# Nanobody variants against a PemK/MazF family toxin

The target is a type II toxin-antitoxin system PemK/MazF family toxin from Acidobacteriota.

Target sequence: MKSSESPRRGEIWHANTGGKRHSVVIISLDARNTSERVTSVLAVPFGSYGSPGPTSKRMEPGETGLPQASFPKAHFISVIEKKDLVERLPRRLSQSQMRELVAMVNRAIDPDAPYDDK

Starting nanobody and first template, numbered sequentially: QVQLQESGGGLVQPGGSLRLSCAASGFTSTNIVSYWVRQAPEKGLEWVSTISDDGSKIYYADSVKGRFTVSRDNAKNTLYLQMNSLKPEDAAQYYCAKMIPDDDGSFEEYRGQGTQVTVSS

Computed backbone of the complex, before any changes:
């Protein structure tokens, strides 16, 4: 794989994670993505199975360029080493799709949730 | 072991047709996703078309809809891509691929050596 360019926000990549290949979308800001000093990005993996819900939505191959219907797994936001991004796919999520994805992440981690000490 | 061998590439004029074949052997899973991808010089690997294991789900990239048809022959373990109305932007190395998804969202992917399609007058 040629990787002469840094990953960019909204790009879809195949990554090696845990000894297995995953499809992921880059959600970190491009300042982090393009930094020569920072070795990692934040990404959301796609799953092959699932149901639509507050933190997941079905995306078709025509939307992602992935070969099957895929489900971004907002609860599985991960730090991924740039060296583990092995293949850039040509599709990039639109700004609207990225906004929706980030909204799903926010629902999963809710920055305003009170602590439940009951 | 899974083996995939593409054939049928070649040189055609714009507007011409080609039929690619992909002979497969050694796969043991059900629920295999079969697809074609292509790579032009200095381009990323672009998804072209998908057909599900039972043939019930077929998808095309917008750039090829209406011109390309994916099909399979289960008796021969062969995947086909009929390419009509070829354009210069269709010139690429075409790869047959199969994906075996796992329950955790990971997958194994197998890809052949590719067959070259060249479109020029």
């Amino acid at each position: 794989m040629k990787s002469s360019e840094s990953p960019r926000r909204g790009e879809i990549w195949h990554a090696n994670t845990g000894g297995k290949r995953h499809s992921v979308v880059i959600i970190s800001l491009d300042a982090r993505n393009t930094s020569e000093r920072v070795t990692s990005v934040l990404a959301v993996p796609f799953g092959s199975y699932g149901s639509p819900g507050p933190t997941s939505k079905r995306m078709e191959p025509g939307e992602t360029g992935l070969p099957q219907a895929s489900f971004p797994k907002a609860h599985f936001i991960s730090v991924i080493e740039k060296k583990d991004l092995v293949e850039r796919l040509p599709r990039r999520l639109s700004q609207s799709q990225m906004r929706e994805l980030v909204a799903m992440v926010n629902r999963a981690i809710d920055p305003d949730a009170p602590y439940d000490d009951k | 072991q899974v083996q995939l061998q593409e054939s049928g590439g070649g040189l055609v004029q714009p507007g011409g047709s080609l039929r690619l074949s992909c002979a497969a052997s050694g796969f043991t899973s059900t629920n295999i996703v079969s697809y074609w991808v292509r790579q032009a010089p200095e381009k990323g690997l672009e998804w072209v078309s998908t057909i599900s294991d039972d043939g019930s789900k077929i998808y095309y990239a917008d750039s090829v809809k209406g011109r390309f048809t994916v099909s399979r022959d289960n008796a021969k373990n062969t995947l086909y891509l009929q390419m009509n109305s070829l354009k210069p932007e269709d010139a690429a190395q075409y790869y047959c691929a199969k994906m075996i998804p796992d329950d955790d969202g990971s997958f194994e992917e197998y890809r052949g050596q590719g067959t070259q399609v060249t479109v020029s007058s």

All structures and shifts in binding are computational predictions, unconfirmed by measurement.

## p.Pro101Asp, p.Asp102Leu, p.Phe107Tyr

In the binder's CDR3 loop, Pro101 grazes target Ser48, Tyr49 and Gln68, and Asp102 forms a salt bridge with target Lys20. Phe107 rests against target His14, Arg21, His22 and Ser23, hydrogen-bonding backbone to backbone with Arg21.

Predicted binding versus the template: far weaker. No reliable bound structure emerges, so the three effects cannot be separated. The template stays.

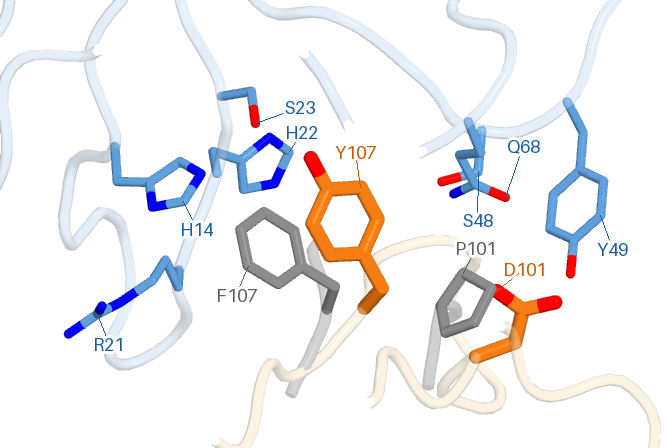
The changes p.Phe107Tyr and p.Pro101Asp, with old side chains gray, new ones orange, and target residues including Arg21, His22 and Tyr49 blue. Here and below, any dashes link polar atoms that lie close in one sampled model; the description keeps to bonds found in a majority of the models.

## p.Tyr59Val

Binder Tyr59, in CDR2, lies against target Pro61. With valine here, we'd expect binding to be much weaker than the template's. The variant cannot be placed confidently. Aromatic rings stack well on proline, and valine probably lacks the reach and flat face to substitute. Tyr59 stays.

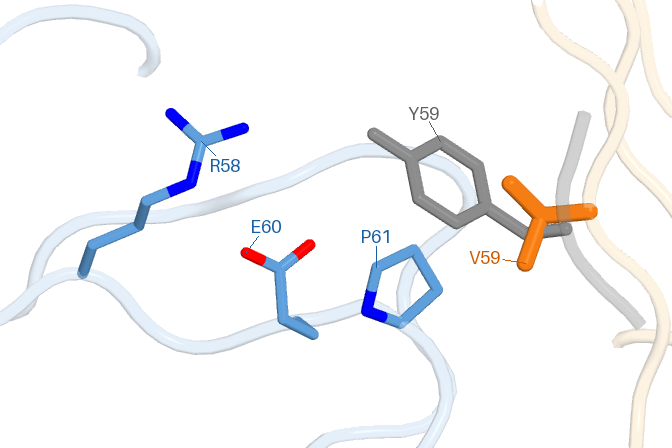
The change p.Tyr59Val beside target Arg58, Glu60 and Pro61.

## p.Asp103Ser, p.Phe107Trp

In CDR3, Asp103 has no consistent partner, while Phe107 sits on target His14 and the strand from Arg21 to Ser23. Modelled binding after these changes: sharply reduced. The bound arrangement is uncertain. Tryptophan may be too bulky, though the lost charge could also matter. Neither change is kept.

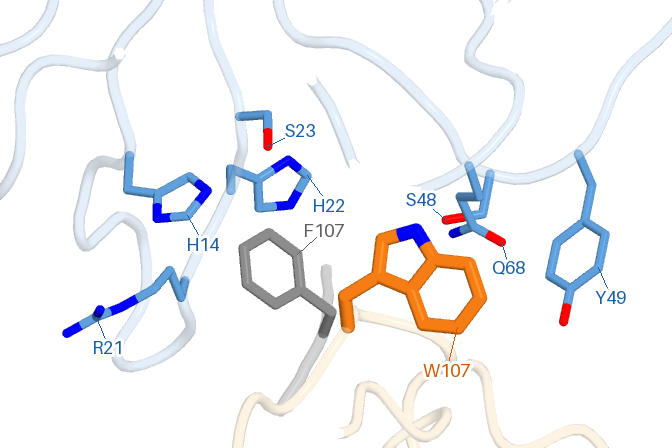
The change p.Phe107Trp, overlaid on the template's pose, with target His14, Arg21, His22 and Ser23.

## p.Glu109Tyr

Binder Glu109, in CDR3, forms a salt bridge with target Arg21 but also lies near the negatively charged target Glu87. Applied to the template, the change is predicted to favor binding.

Tyr109 settles against target His14 and Arg21. Elsewhere, binder Val33 and Met99 loosen from target Gln68 and Pro67, respectively. Ring packing and relief from repulsion plausibly outweigh the lost salt bridge. This variant becomes the template.

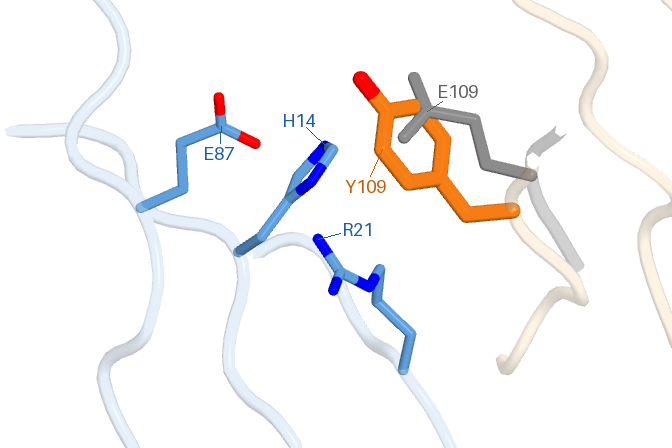
The change p.Glu109Tyr with target His14, Arg21 and Glu87.

## p.Asp104Ser, p.Phe107Gln, p.Tyr109Ser

Within CDR3, Asp104 brushes target His22. Phe107 and Tyr109 both contact target His14 and Arg21, and Phe107 also reaches His22. Computed binding outlook: likely strongly negative. No dependable complex results. Trading both rings for polar side chains may remove too much packing surface, and the template stands.

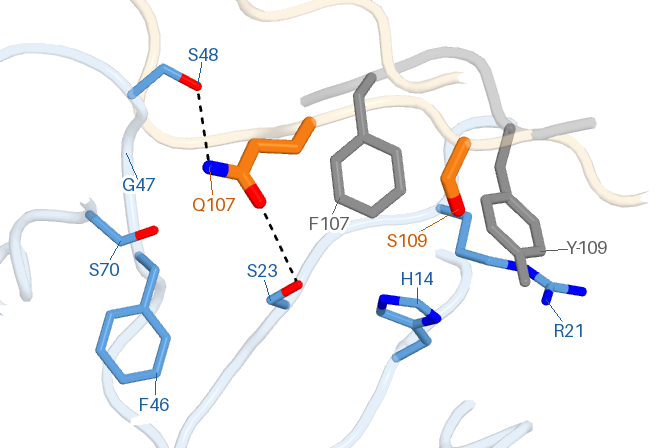
The changes p.Phe107Gln and p.Tyr109Ser with target residues including His14, Arg21 and Ser23.

## p.Tyr35Trp, p.Tyr59Asp, p.Tyr109Arg

A tyrosine changes in each binder CDR: Tyr35 touches target Pro67, Tyr59 target Pro61, and Tyr109 target His14 and Arg21. Against the template, predicted binding is far weaker.

There is no trustworthy structure to inspect. Crowding at Pro67, a missing ring at Pro61 and repulsion from Arg21 are all possible causes. All three changes are dropped.

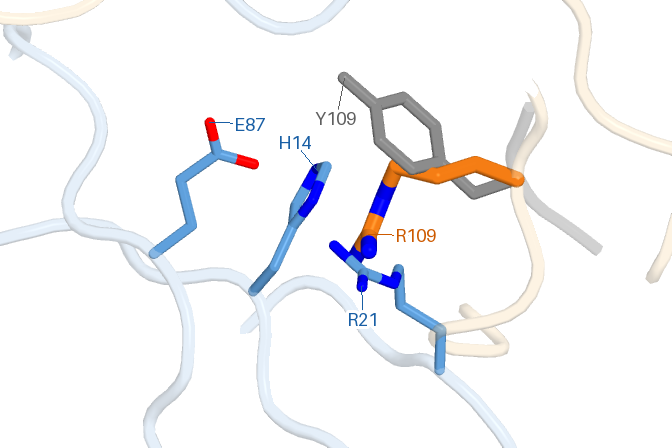
The change p.Tyr109Arg, overlaid on the template's pose, with target His14, Arg21 and Glu87.

## p.Tyr59Lys, p.Phe107Glu

Binder Tyr59 covers target Pro61, and binder Phe107 meets target His14, Arg21 and His22. For this variant, we'd expect much weaker binding than the template's. Its placement is unresolved. Charged groups are costly to bury and probably replace these rings poorly. The template is unchanged.

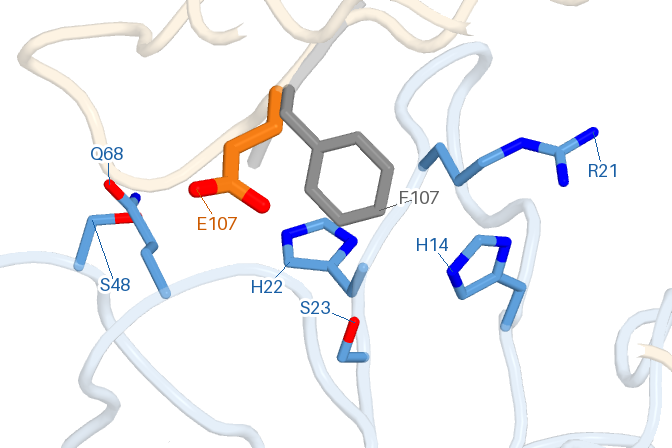
The change p.Phe107Glu, overlaid on the template's pose, with target His14, Arg21, His22 and Ser23.

## p.Met99Arg, p.Tyr109Glu

In CDR3, Met99 only skims target Ser48, Pro67 and Gln68, while Tyr109 leans on target His14 and Arg21. Modelled binding after these changes: about unchanged.

Arg99 hydrogen-bonds to target His14 and lies against Pro67. Glu109 regains its salt bridge and its unfavorable neighbor, target Glu87, and binder Arg111 now sits near the like-charged target Arg21. Since glutamate earlier fared worse than tyrosine, Arg99 probably offsets the reversion. The template stays.

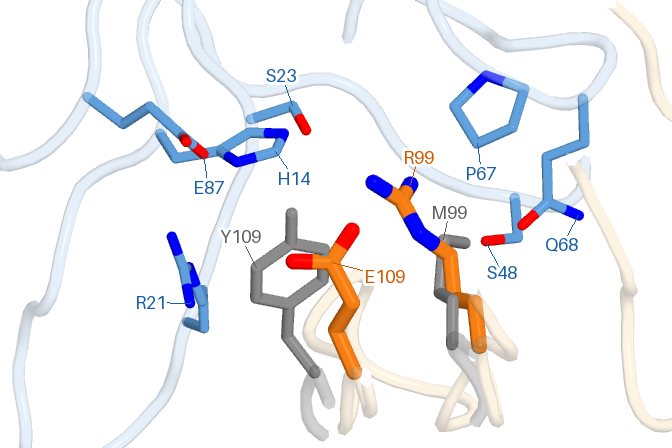
The changes p.Met99Arg and p.Tyr109Glu with target His14, Arg21, Pro67 and Glu87.

## p.Gly105Thr, p.Tyr109Glu

Gly105, in CDR3, makes only glancing contact with target His22, Phe46 and Gly47. Binder Tyr109 rests on target His14 and Arg21. Applied to the template, the pair is expected to favor binding.

Thr105 hydrogen-bonds to target His22 and nestles against Pro45, Phe46 and Phe76, while Glu109 resumes its earlier contacts. Binder Asp103 gains a salt bridge to target Lys20, binder Asp104 a backbone hydrogen bond to target Ser48, and binder Val33 contact with target Gln68.

This variant differs from the start only by Thr105, which therefore earns the credit. It likely fills a nonpolar patch and steadies the loop. This is the new template.

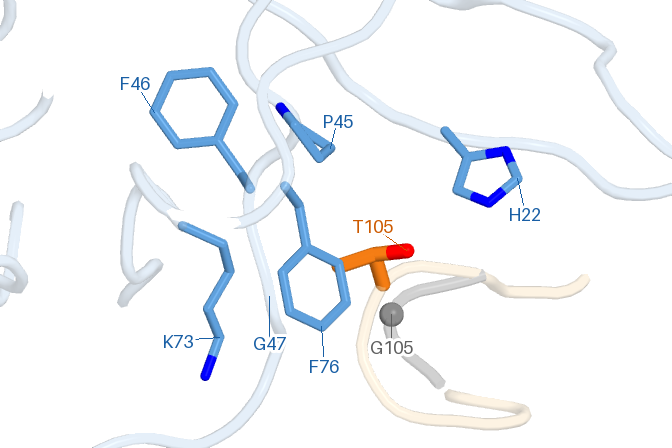
The change p.Gly105Thr with target His22, Pro45, Phe46 and Phe76.

## p.Met99Arg, p.Pro101Leu, p.Asp102Leu

Along CDR3, Met99 now touches target Gln68, Pro101 lies on target Ser48 and Tyr49, and Asp102 pairs with target Lys20. Predicted binding outlook: likely positive.

Arg99 hydrogen-bonds to target His14 and Ser23 and contacts Pro67. Leu101 hardly meets the target, and Leu102 lies along target Lys20. Binder Asp104 gains hydrogen bonds to the backbone of target Ser48 and Tyr49 and packs against Tyr49, although binder Thr105 and Phe107 lose some packing.

The new hydrogen bonds may drive the gain, but no single change is isolated. All three enter the template.

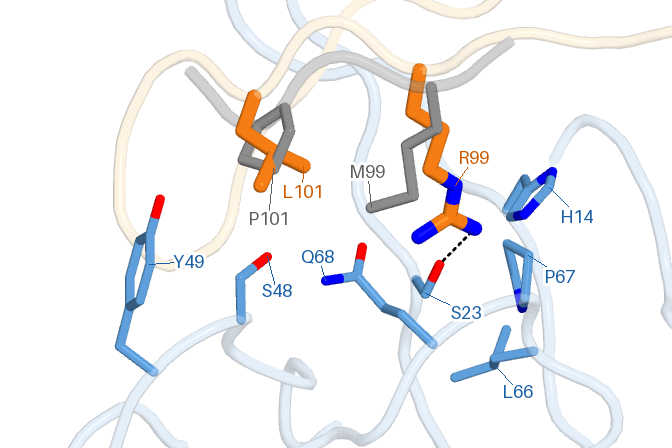
The changes p.Met99Arg and p.Pro101Leu with target His14, Ser23, Ser48, Tyr49 and Pro67.

## p.Tyr35Arg

Binder Tyr35, in CDR1, presses against target Pro67. Arginine versus the template: far weaker predicted binding. No convincing complex is found. A flexible, charged chain presumably cannot reproduce the ring's fit against proline, and Tyr35 stays.

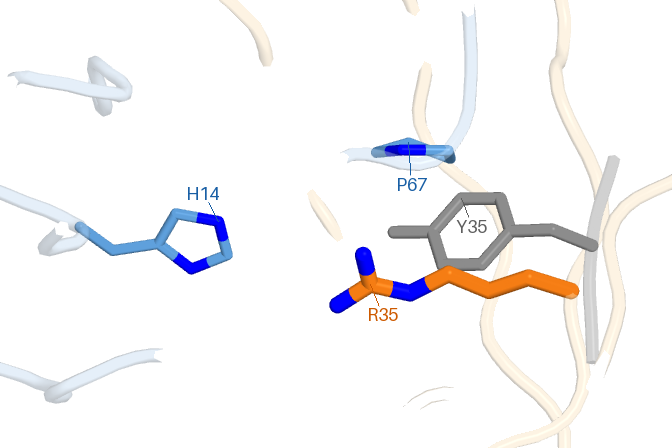
The change p.Tyr35Arg with target His14 and Pro67.

## p.Thr50Val, p.Ser106Trp

Thr50, in CDR2, touches target Pro67 and hydrogen-bonds to its backbone. Ser106, in CDR3, contacts target Lys20. We'd expect this variant to bind much more weakly than the template.

Val50 touches target Pro67 and Gln68 but has no hydroxyl for the hydrogen bond. Trp106 spreads over target Thr17, Lys20, Arg21 and His22, and binder Arg99 loses its bond to target Ser23. The added surface apparently fails to repay the lost polar contacts. Neither change is kept.

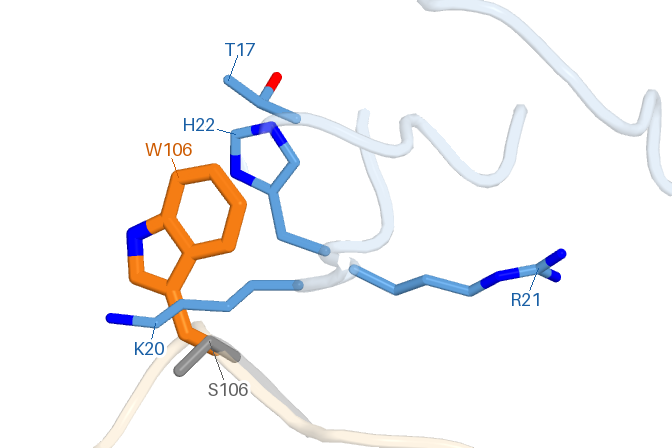
The change p.Ser106Trp with target Thr17, Lys20, Arg21 and His22.

## p.Val33Ile

Binder Val33, in CDR1, sits against target Gln68. Computed binding after the change: essentially unchanged. Ile33 makes the same contact, so the extra carbon seems tolerated without adding anything. The template keeps valine.

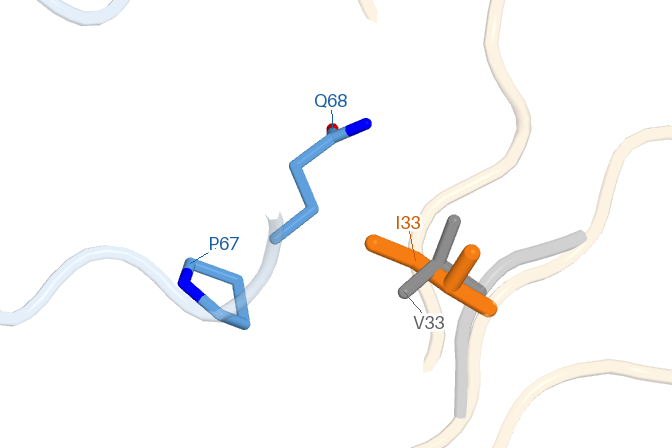
The change p.Val33Ile with target Pro67 and Gln68.

## p.Val33Ser, p.Leu102Tyr, p.Phe107Asn

On the binder, Val33 contacts target Gln68, Leu102 target Lys20, and Phe107 target Arg21 and His22. Applied to the template, these changes are predicted to strongly disfavor binding.

Ser33 hydrogen-bonds to Gln68, and Tyr102 scarcely reaches Lys20. Asn107 keeps the backbone pairing with Arg21 and adds a hydrogen bond to it, but leaves His22. Binder Arg99 loses its hold on target His14, Ser23 and Pro67. These losses probably outweigh the new bonds, and the template stands.

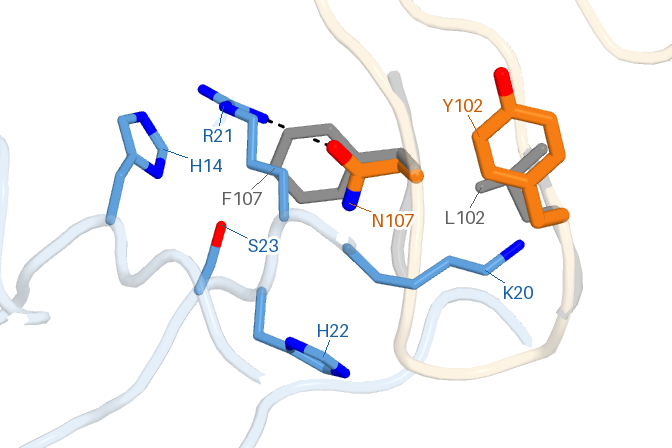
The changes p.Phe107Asn and p.Leu102Tyr with target Lys20, Arg21 and His22.

## p.Tyr35Val

This change puts a small, branched side chain where binder Tyr35 meets target Pro67. Modelled binding outlook: likely very negative. The variant has no well-defined bound position. Nonpolar character alone seems insufficient here, suggesting that tyrosine's size and shape matter. Tyr35 is retained.

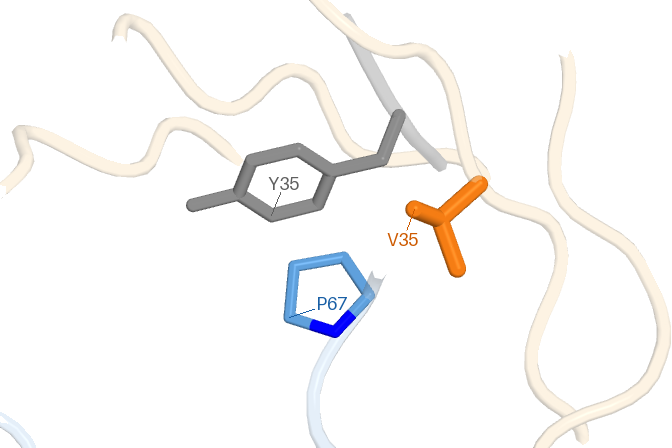
The change p.Tyr35Val with target Pro67.

## p.Val33Ile, p.Thr105Asp

Binder Val33 touches target Gln68. Binder Thr105 lies against target Pro45 and Phe76, and its backbone hydrogen-bonds to target His22. Predicted binding versus the template: weaker.

Ile33 touches target Pro67 and Gln68. Asp105 trades threonine's contacts for target Gly47, the Ser48 backbone and a salt bridge with Lys73. Binder Asp104 loses its bonds to Ser48 and pairs with target Lys20. Because p.Val33Ile alone is about neutral, aspartate is the likely cause, perhaps by vacating the nonpolar patch and displacing its neighbor. The template stays.

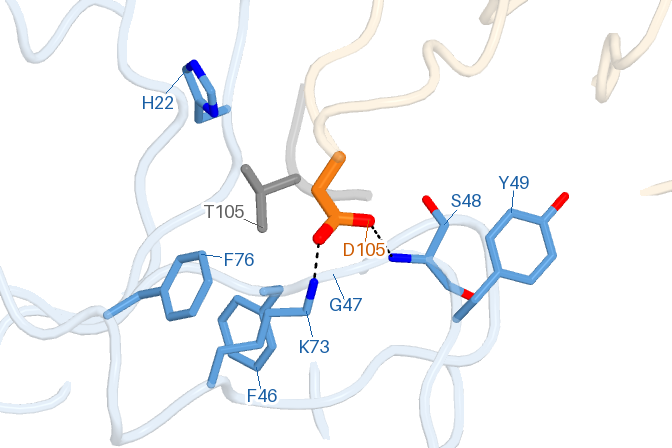
The change p.Thr105Asp with target His22, Gly47, Ser48, Lys73 and Phe76.

## Final design

The best design carries p.Met99Arg, p.Pro101Leu, p.Asp102Leu and p.Gly105Thr. It is predicted to bind far better than the start, with a confidently modelled interface.

Final sequence: QVQLQESGGGLVQPGGSLRLSCAASGFTSTNIVSYWVRQAPEKGLEWVSTISDDGSKIYYADSVKGRFTVSRDNAKNTLYLQMNSLKPEDAAQYYCAKRILLDDTSFEEYRGQGTQVTVSS

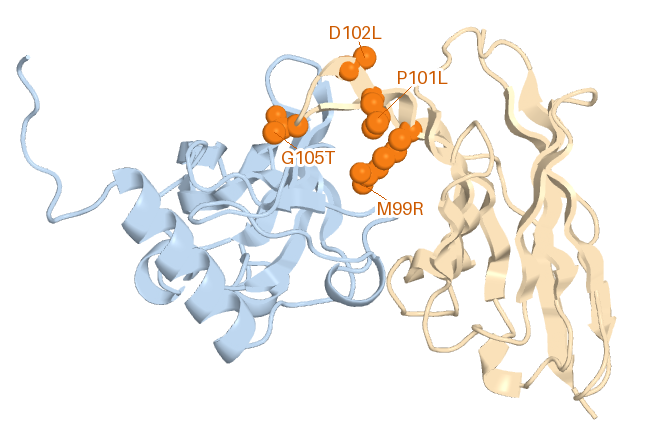
The final complex, with the target pale blue, the binder pale orange and side chains that differ from the start as orange spheres.

## What this target wants from a binder

The predictions favor aromatic rings against the target's loop prolines: binder Tyr35 on Pro67, Tyr59 on Pro61, and the unvaried framework Trp47 across both. Binder Thr50 adds a hydroxyl for the Pro67 backbone.

In CDR3, they favor threonine at 105 against target Pro45 and Phe76, and probably arginine at 99 to reach target His14 and Ser23. Binder Asp103 and Asp104 complement target Lys20 and Lys73, while binder Phe107 lies along the target strand at Arg21 and His22. Tyrosine outperforms glutamate at binder position 109 in the starting design but is untested alongside the final changes. Binder position 33 accepts valine or isoleucine.

They disfavor valine or arginine at binder position 35, valine at 59 and, most likely, aspartate at 105. Every variant replacing Phe107 or Thr50 also fares far worse, though always with other changes present. New hydrogen bonds or extra bulk appear not to help when they cost established contacts.